Interviewer: The starting design is an 88-residue minibinder against a bacterial PadR family transcriptional regulator.

The target sequence: MLILSLVEDRARHGYEIGKLIEARSGGRLTFALPTLYPTLLRLENRGLIKGRWVEKAGERERCFYRLTPEGRRVLAEQRATWKAYIEAVNAVMEPTRA

The starting binder: SKKLKDQKVKIIKKFSKKNGIEPKDIFNLVKEFHMRAKGGDPDDELSEESVYKIASGVVDFIKAAKESGMSFESAKKKLRRYIKSINQ

Computed backbone of the complex, before any changes:
């Protein structure tokens, strides 16, 4: 879910994905770099993301990942499941409202 | 110290035996990963925790590559390509 959502709007390279998760969560969520690359490879193996190696003069070669059509379908399903879970948790934790 | 180096070797040998990967291959990839993450200073000490985390990721990456039908040598080459792309 997290990785798929970060590449929904545009392709991103793998290191950027890990840094974005950490930064946007205020440091509450971290993706250890050694765990990130196996995860990305497995998502690509499942056909949910697609990597493309890009090299520009004076810059390091980087693999940019984009979301596939199948990845978009899976992401939508995961968001619906997460939303339903969060709504259930909130209802339990706040049973009385003004 | 020599005891700390021996423990790091034991960690790598455990991953080697469990996954059927030569210890030298795991060690070299762990070192390459660490050097890229630390800006290439070969004198920086690699902690036991870092050895465990990086070795775990290395063998997991190779496993994932083999699940897709990739050879061991191709898996190493692909992982090295990712390692070279790490930003400081």
């Amino acid at each position: 879910m997290l990785i798929l959502s970060l590449v929904e709007d545009r392709a991103r390279h793998g290191y950027e994905i890990g840094k974005l998760i950490e930064a946007r969560s205020g440091g509450r969520l971290t993706f250890a770099l050694p765990t990130l690359y196996p995860t990305l490879l497995r998502l690509e193996n499942r056909g949910l993301i697609k990597g493309r190696w890009v090299e520009k003069a004076g810059e390091r070669e980087r693999c940019f990942y984009r979301l596939t059509p199948e990845g978009r379908r899976v992401l939508a399903e995961q968001r619906a499941t997460w939303k339903a879970y969060i709504e259930a948790v909130n209802a339990v934790m706040e049973p009385t409202r003004a | 110290s020599k005891k700390l180096k021996d423990q790091k070797v034991k960690i790598i040998k455990k991953f080697s035996k469990k996954n059927g990967i030569e210890p030298k291959d795991i060690f070299n990839l762990v070192k390459e990963f660490h050097m890229r993450a630390k800006g290439g200073d070969p004198d920086d000490e690699l902690s036991e925790e870092s050895v465990y985390k990086i070795a775990s990721g290395v063998v997991d990456f190779i496993k994932a590559a083999k699940e897709s039908g990739m050879s061991f040598e191709s898996a190493k080459k692909k992982l090295r390509r990712y390692i070279k792309s790490i930003n400081q």

How does one sit on the other?

Designer: Every structure and every effect on binding described here is computed rather than measured. The binder's second and third helices lie against a helical patch of the target, with binder Phe33 and Phe61 together covering target Leu33, Pro34, Tyr37, Pro38 and Leu41. In the fourth helix, binder Arg81 and Tyr82 meet Trp53 on a target strand, and the binder's tail reaches target Tyr15. This design is our template, meaning the best so far, from which each variant is made.

Interviewer: What does Lys63Arg do in the binder's third helix?

Designer: Predicted binding is unchanged. Lysine only grazes target Arg42, and arginine does the same while keeping the positive charge. The template retains lysine.

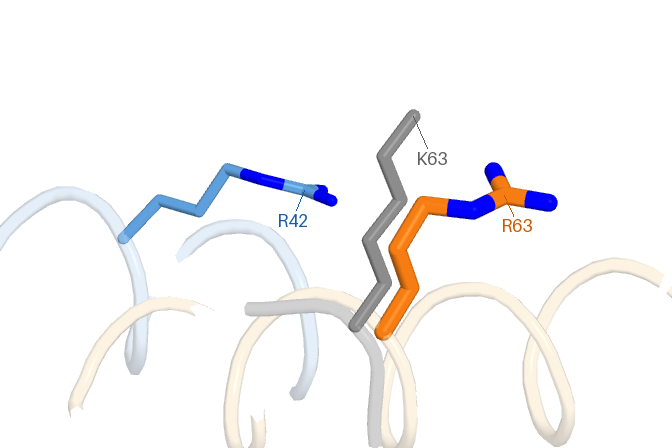
Lys63Arg beside target Arg42, with the old side chain in gray, the new one in orange and target residues in blue. Only one of the repeated predictions is pictured each time, with dashes for its possible hydrogen bonds; some don't hold up in repeat predictions, and the text doesn't count them.

Interviewer: And Arg36Tyr, in the second helix?

Designer: It is predicted to be tolerated, without a gain, so arginine stays. Binder Arg36 sits near the likewise positive target Arg60. Tyrosine removes that pairing but hardly reaches Arg60, while binder Arg81 picks up packing against target Glu61. Any repulsion apparently costs little.

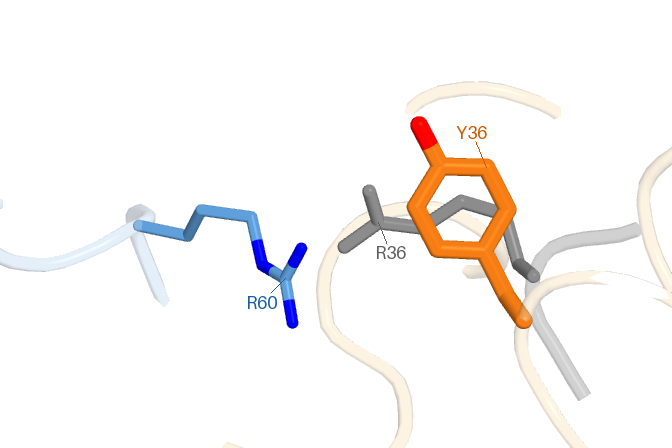
Arg36Tyr near target Arg60.

Interviewer: How about Arg81Ala, in the fourth helix?

Designer: Predicted affinity decreases sharply, and the variant is dropped. Arginine lies against target Trp53 and forms a salt bridge with target Glu61. The alanine variant has no reliably modelled placement, so I can only infer that a methyl group is too short to replace those interactions.

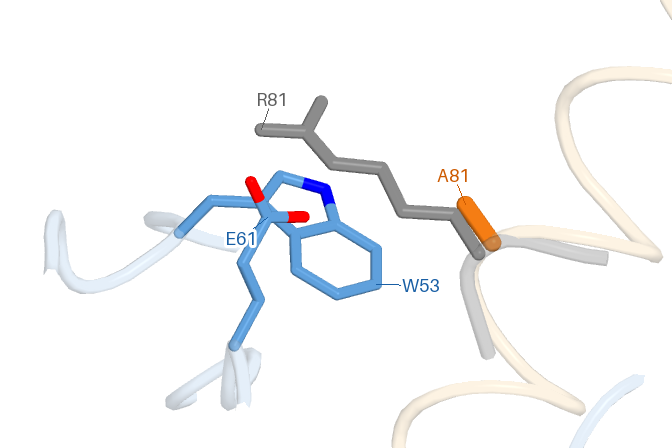
Arg81Ala with target Trp53 and Glu61.

Interviewer: What happens next door, with Tyr82His?

Designer: Predicted binding is improved, and this variant becomes the template. Tyrosine contacts target Tyr37, Trp53, Cys63 and Tyr65, with a hydrogen bond to the last. Histidine keeps the first three and gives up Tyr65. The lost contacts don't explain a gain, though a smaller polar ring may fit more comfortably between the target's helix and strands.

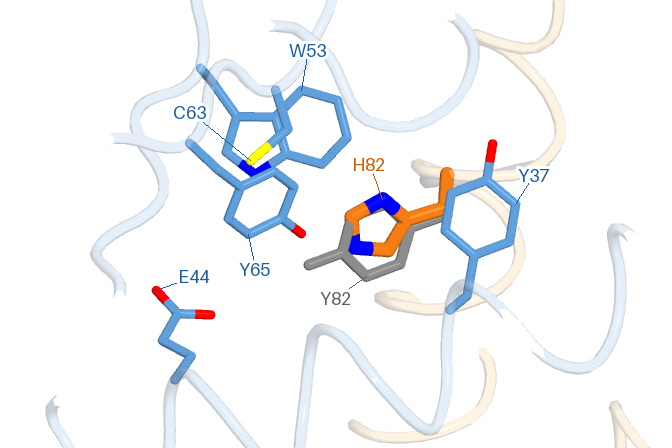
Tyr82His among target Tyr37, Glu44, Trp53, Cys63 and Tyr65.

Interviewer: What about Ala37Glu, Lys53Glu, Ala64Ile and Asn87Pro together?

Designer: The combination outperforms the template in silico, and all four are carried forward. Binder Glu37 gains contact with target Leu33, and binder Glu53 rests on target Ala32, where lysine only skimmed target Pro34. Binder Ile64 adds target Pro38 to alanine's packing on target Leu41 and Arg42, keeping the backbone hydrogen bond to target Asn45. In the tail, Pro87 lies against target Tyr15 and Arg60 without asparagine's hydrogen bonds to them.

Meanwhile, binder Asp60 and Glu67 lose their salt bridges to target Arg42, and binder Ser85 leaves target Arg62. Broader packing may outweigh these losses, but no single substitution can take the credit.

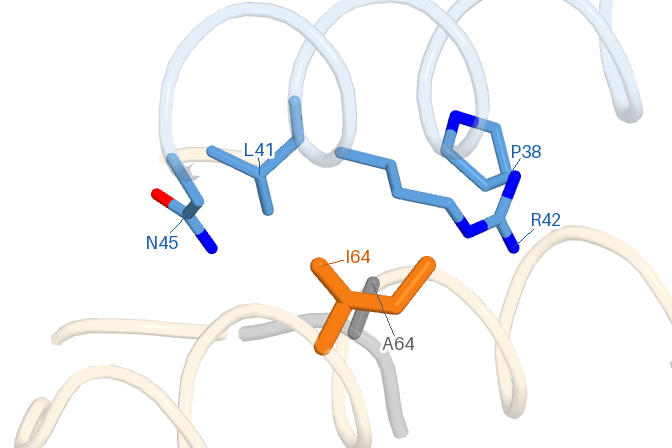
Ala64Ile with target Pro38, Leu41, Arg42 and Asn45.

Interviewer: How does Phe33Glu fare in the second helix?

Designer: It is predicted to be severely damaging, so phenylalanine remains. The ring spans target Leu33, Pro34 and Tyr37, whereas glutamate scarcely reaches Leu33, and binder Glu37 loses its hold on that residue too. A carboxylate probably makes a poor cover for this largely nonpolar surface.

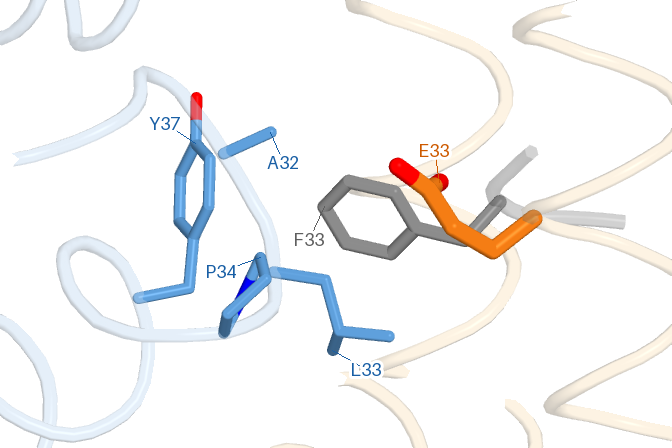
Phe33Glu facing target Ala32, Leu33, Pro34 and Tyr37.

Interviewer: And Ile64Val, in the third helix?

Designer: Predicted affinity holds about level, and the template keeps isoleucine. Valine, a carbon shorter, loses target Pro38 but preserves the contacts with target Leu41, Arg42 and Asn45. Binder Asp60 regains its salt bridge to target Arg42, which may compensate.

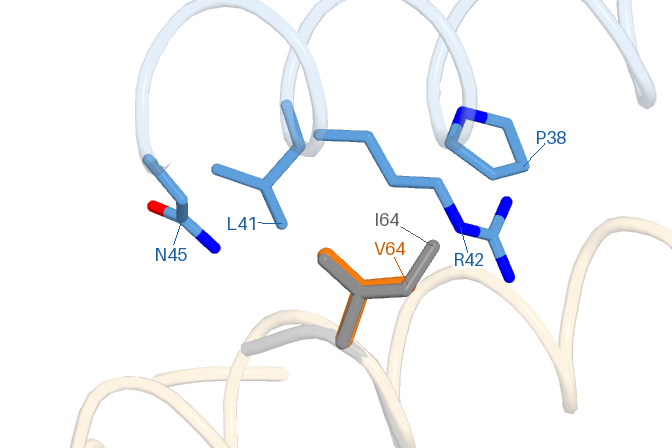
Ile64Val beside target Pro38, Leu41, Arg42 and Asn45.

Interviewer: What comes of Ser85Tyr, at the end of the fourth helix?

Designer: It underperforms in silico by a wide margin and is set aside. Serine touches target Trp53 and makes a backbone hydrogen bond to target Arg60. Tyrosine packs against target Trp53, Arg60 and Glu61, but that bond disappears. The bulky ring may hold the backbone away from the target's loop, even as it touches more of it.

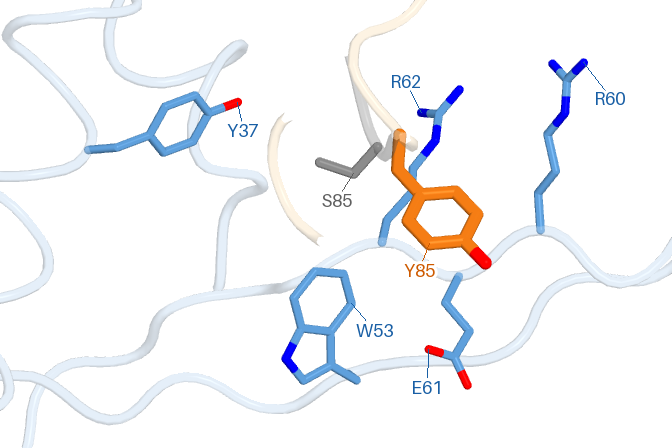
Ser85Tyr with target Tyr37, Trp53, Arg60, Glu61 and Arg62.

Interviewer: Back at binder position 82, what does His82Asn do?

Designer: Predicted binding is essentially unchanged, so histidine stays. Asparagine keeps target Tyr37 and Trp53 but loses target Cys63, while binder Lys78 gains contact with target Leu41. This suggests that a compact polar side chain can serve here without a ring.

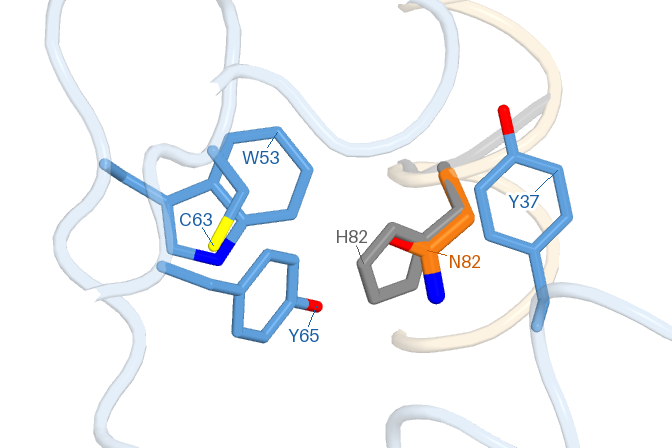
His82Asn among target Tyr37, Trp53, Cys63 and Tyr65.

Interviewer: And Arg81Leu?

Designer: That substitution is predicted to be tolerated, though it doesn't displace the template. Leucine gives up both the packing and the salt bridge with target Glu61, yet still lies against target Trp53. Set beside the alanine result, this implies that covering the tryptophan matters more than pairing charges.

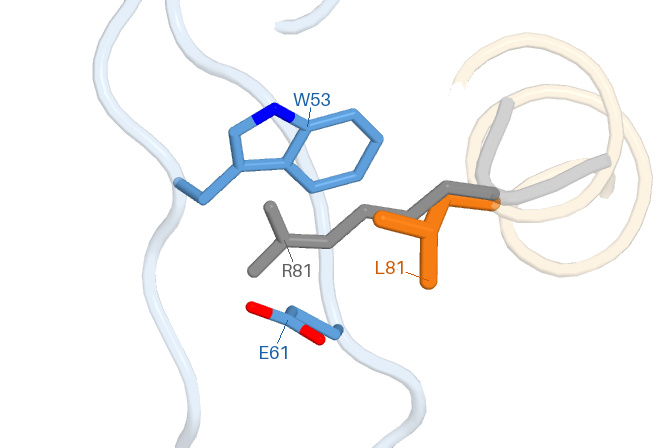
Arg81Leu beside target Trp53 and Glu61.

Interviewer: What is the effect of Phe33Leu?

Designer: Predicted affinity is about the same, and phenylalanine is retained. Leucine holds on to target Pro34 while losing target Leu33 and Tyr37. Unlike glutamate, it keeps the position hydrophobic, which may matter more than the full reach of the ring.

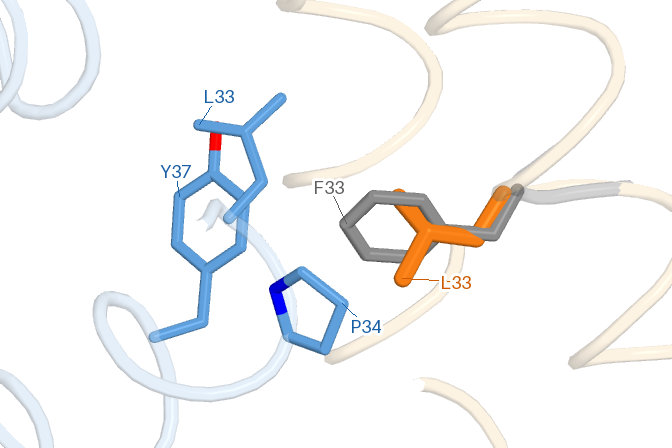
Phe33Leu facing target Leu33, Pro34 and Tyr37.

Interviewer: How do Leu46Ile, Glu49Ala, Ile54Asn and Ile64Thr do as a group?

Designer: Together they leave predicted binding unchanged, and none is adopted. Binder positions 46 and 49 have no consistent target contact before or after, and binder Asn54 rests on target Pro34 as isoleucine does. Binder Thr64 loses target Pro38, keeps its other contacts and adds a hydrogen bond to target Arg42.

Elsewhere, binder Asp60 forms a salt bridge with that arginine, binder Lys84 gains a backbone hydrogen bond to target Arg60, and binder Glu37 leaves target Leu33. The polar gains may balance the lost packing.

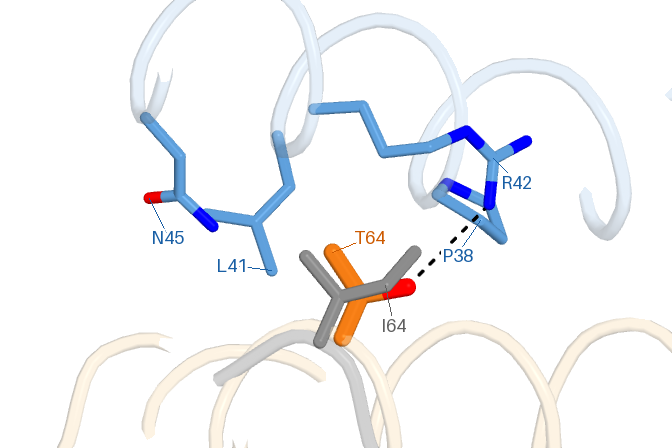
Ile64Thr with target Pro38, Leu41, Arg42 and Asn45.

Interviewer: What about Arg81Val?

Designer: Predicted binding is reduced, so arginine stays. Valine still touches target Trp53, but the interactions with target Glu61 go, and binder His82 loses target Cys63. Since leucine manages without Glu61, the likelier cause is valine's shorter, beta-branched shape, which may cover the tryptophan less well and unsettle its neighbor.

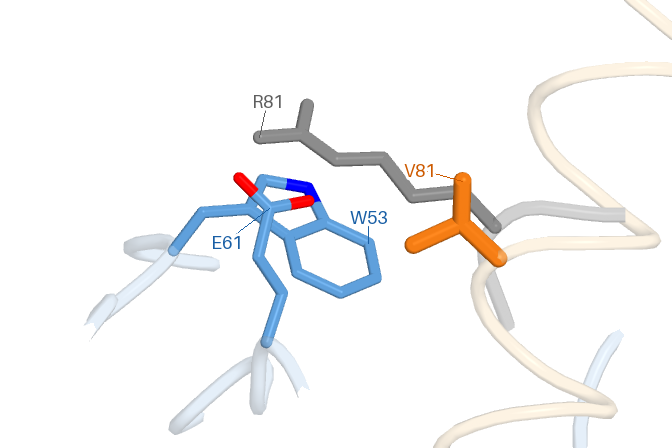
Arg81Val near target Trp53 and Glu61.

Interviewer: And Phe61His, Ala65Pro, Ser68Thr and Ser85Asn in one variant?

Designer: Predicted affinity decreases greatly, and the template stands. Binder His61 keeps only target Leu41, losing target Tyr37 and Pro38. Binder positions 65 and 68 lose their faint touches on target Leu41 and Asn45. Binder Asn85 keeps target Trp53 and adds target Glu61, but lacks the backbone hydrogen bond to target Arg60. The bond from binder Ile64 to target Asn45 also goes. Proline could distort the third helix, although these effects can't be separated.

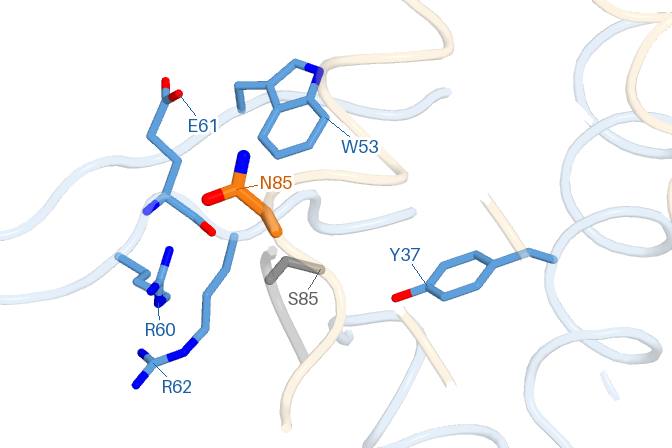
Ser85Asn with target Tyr37, Trp53, Arg60, Glu61 and Arg62.

Interviewer: What happens with Phe33Met, Ala65Leu, His82Trp and Lys84Tyr?

Designer: The set is predicted to be highly damaging and is not kept. Binder Met33 merely brushes target Pro34 and Tyr37, while binder Leu65 now packs against target Leu41. Binder Trp82 trades target Cys63 for target Leu40 and Tyr65, and binder Tyr84, like lysine, only skims target Arg60. Binder Asp60 regains its salt bridge to target Arg42, but binder Ile64 loses its bond to target Asn45. Crowding and thinner coverage by methionine are both plausible causes.

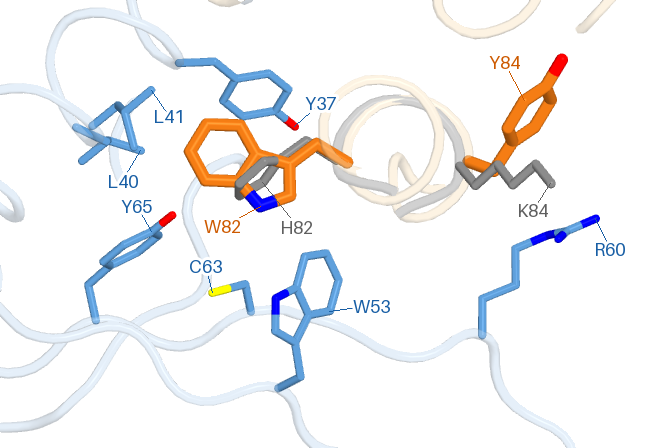
His82Trp and Lys84Tyr with target Tyr37, Leu40, Leu41, Trp53, Arg60, Cys63 and Tyr65.

Interviewer: How about Ser68Ala on its own?

Designer: Predicted binding is unchanged, and serine remains. Either residue makes only glancing contact with target Asn45, so this hydroxyl on the third helix appears to contribute little.

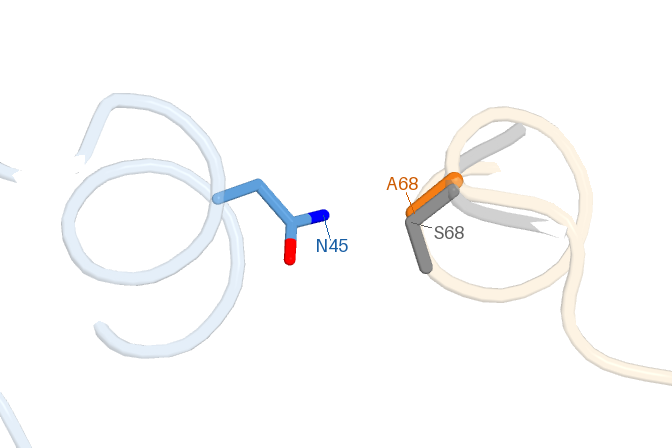
Ser68Ala near target Asn45.

Interviewer: What does the charge reversal Glu37Arg do?

Designer: It is predicted to be tolerated, with no benefit, so glutamate stays. Both side chains lean on target Leu33, and binder Glu53 adds contact with target Pro34. The leucine probably meets the hydrocarbon part of either side chain, whatever the charge at its tip.

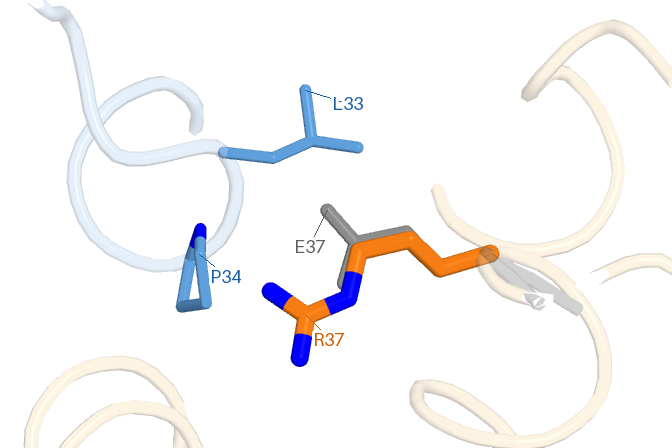
Glu37Arg beside target Leu33 and Pro34.

Interviewer: And Phe33Asn, Ala65Ser, Arg81His and Ile86Phe together?

Designer: This variant greatly underperforms the template in silico. Binder Asn33 keeps only target Pro34, and binder Ser65 grazes target Leu41 as alanine does. Binder His81 stays on target Trp53, with a hydrogen bond replacing the salt bridge to target Glu61. Binder Phe86 loses target Tyr15 but gains a backbone hydrogen bond to target Arg60. Binder Glu37 also leaves target Leu33, and binder Ile64 loses its bond to target Asn45. Polarity at binder position 33 is a suspect, given the glutamate result, but it isn't isolated here.

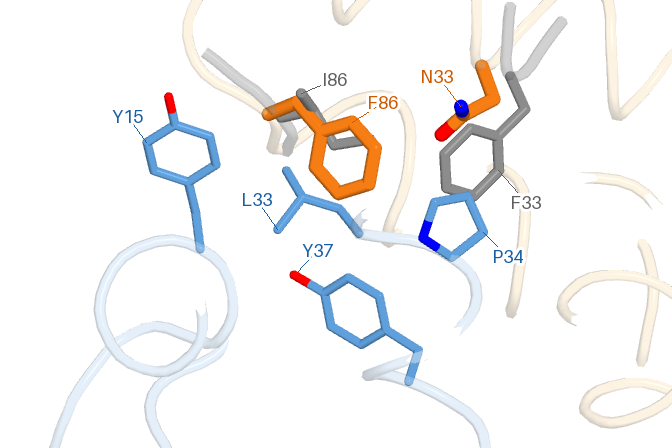
Ile86Phe and Phe33Asn with target Tyr15, Leu33, Pro34 and Tyr37.

Interviewer: Which design comes out best overall?

Designer: The template carrying Tyr82His, Ala37Glu, Lys53Glu, Ala64Ile and Asn87Pro. Its predicted binding is greatly improved over the start, and its interface is modelled with confidence.

Its sequence: SKKLKDQKVKIIKKFSKKNGIEPKDIFNLVKEFHMREKGGDPDDELSEESVYEIASGVVDFIKIAKESGMSFESAKKKLRRHIKSIPQ

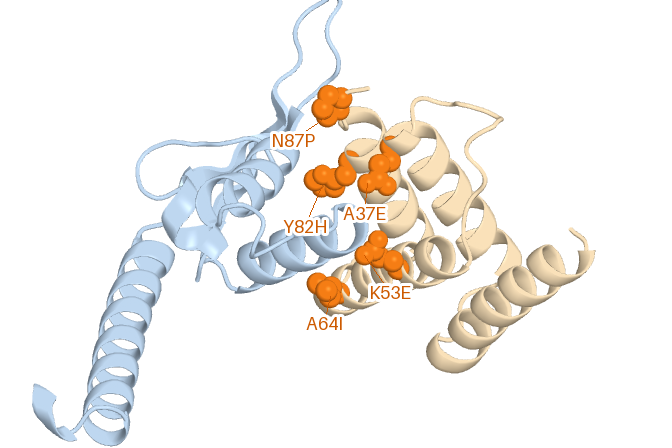
The whole final complex, with the target in pale blue, the binder in pale orange and side chains that differ from the start as orange spheres.

Interviewer: So what does this target want from a binder?

Designer: The predictions favor hydrophobic cover over the target's helical patch, supplied by binder Phe33, Phe61 and Ile64, with binder Ile86 and Pro87 reaching target Tyr15. Leucine can serve at binder position 33, and valine at 64. Around target Trp53, they favor a side chain with enough reach at binder position 81, arginine or leucine, a compact polar one at 82, histidine or asparagine, and the small serine at 85. Individual salt bridges appear dispensable.

They disfavor glutamate at binder position 33, short side chains at 81 and a bulky ring at 85. More tentatively, since the evidence comes from combined substitutions, they argue against histidine at 61, proline at 65 and tryptophan at 82. They also favor preserving the backbone hydrogen bonds from binder position 64 to target Asn45 and from binder Ser85 to target Arg60, as variants that lose either have much lower predicted affinity.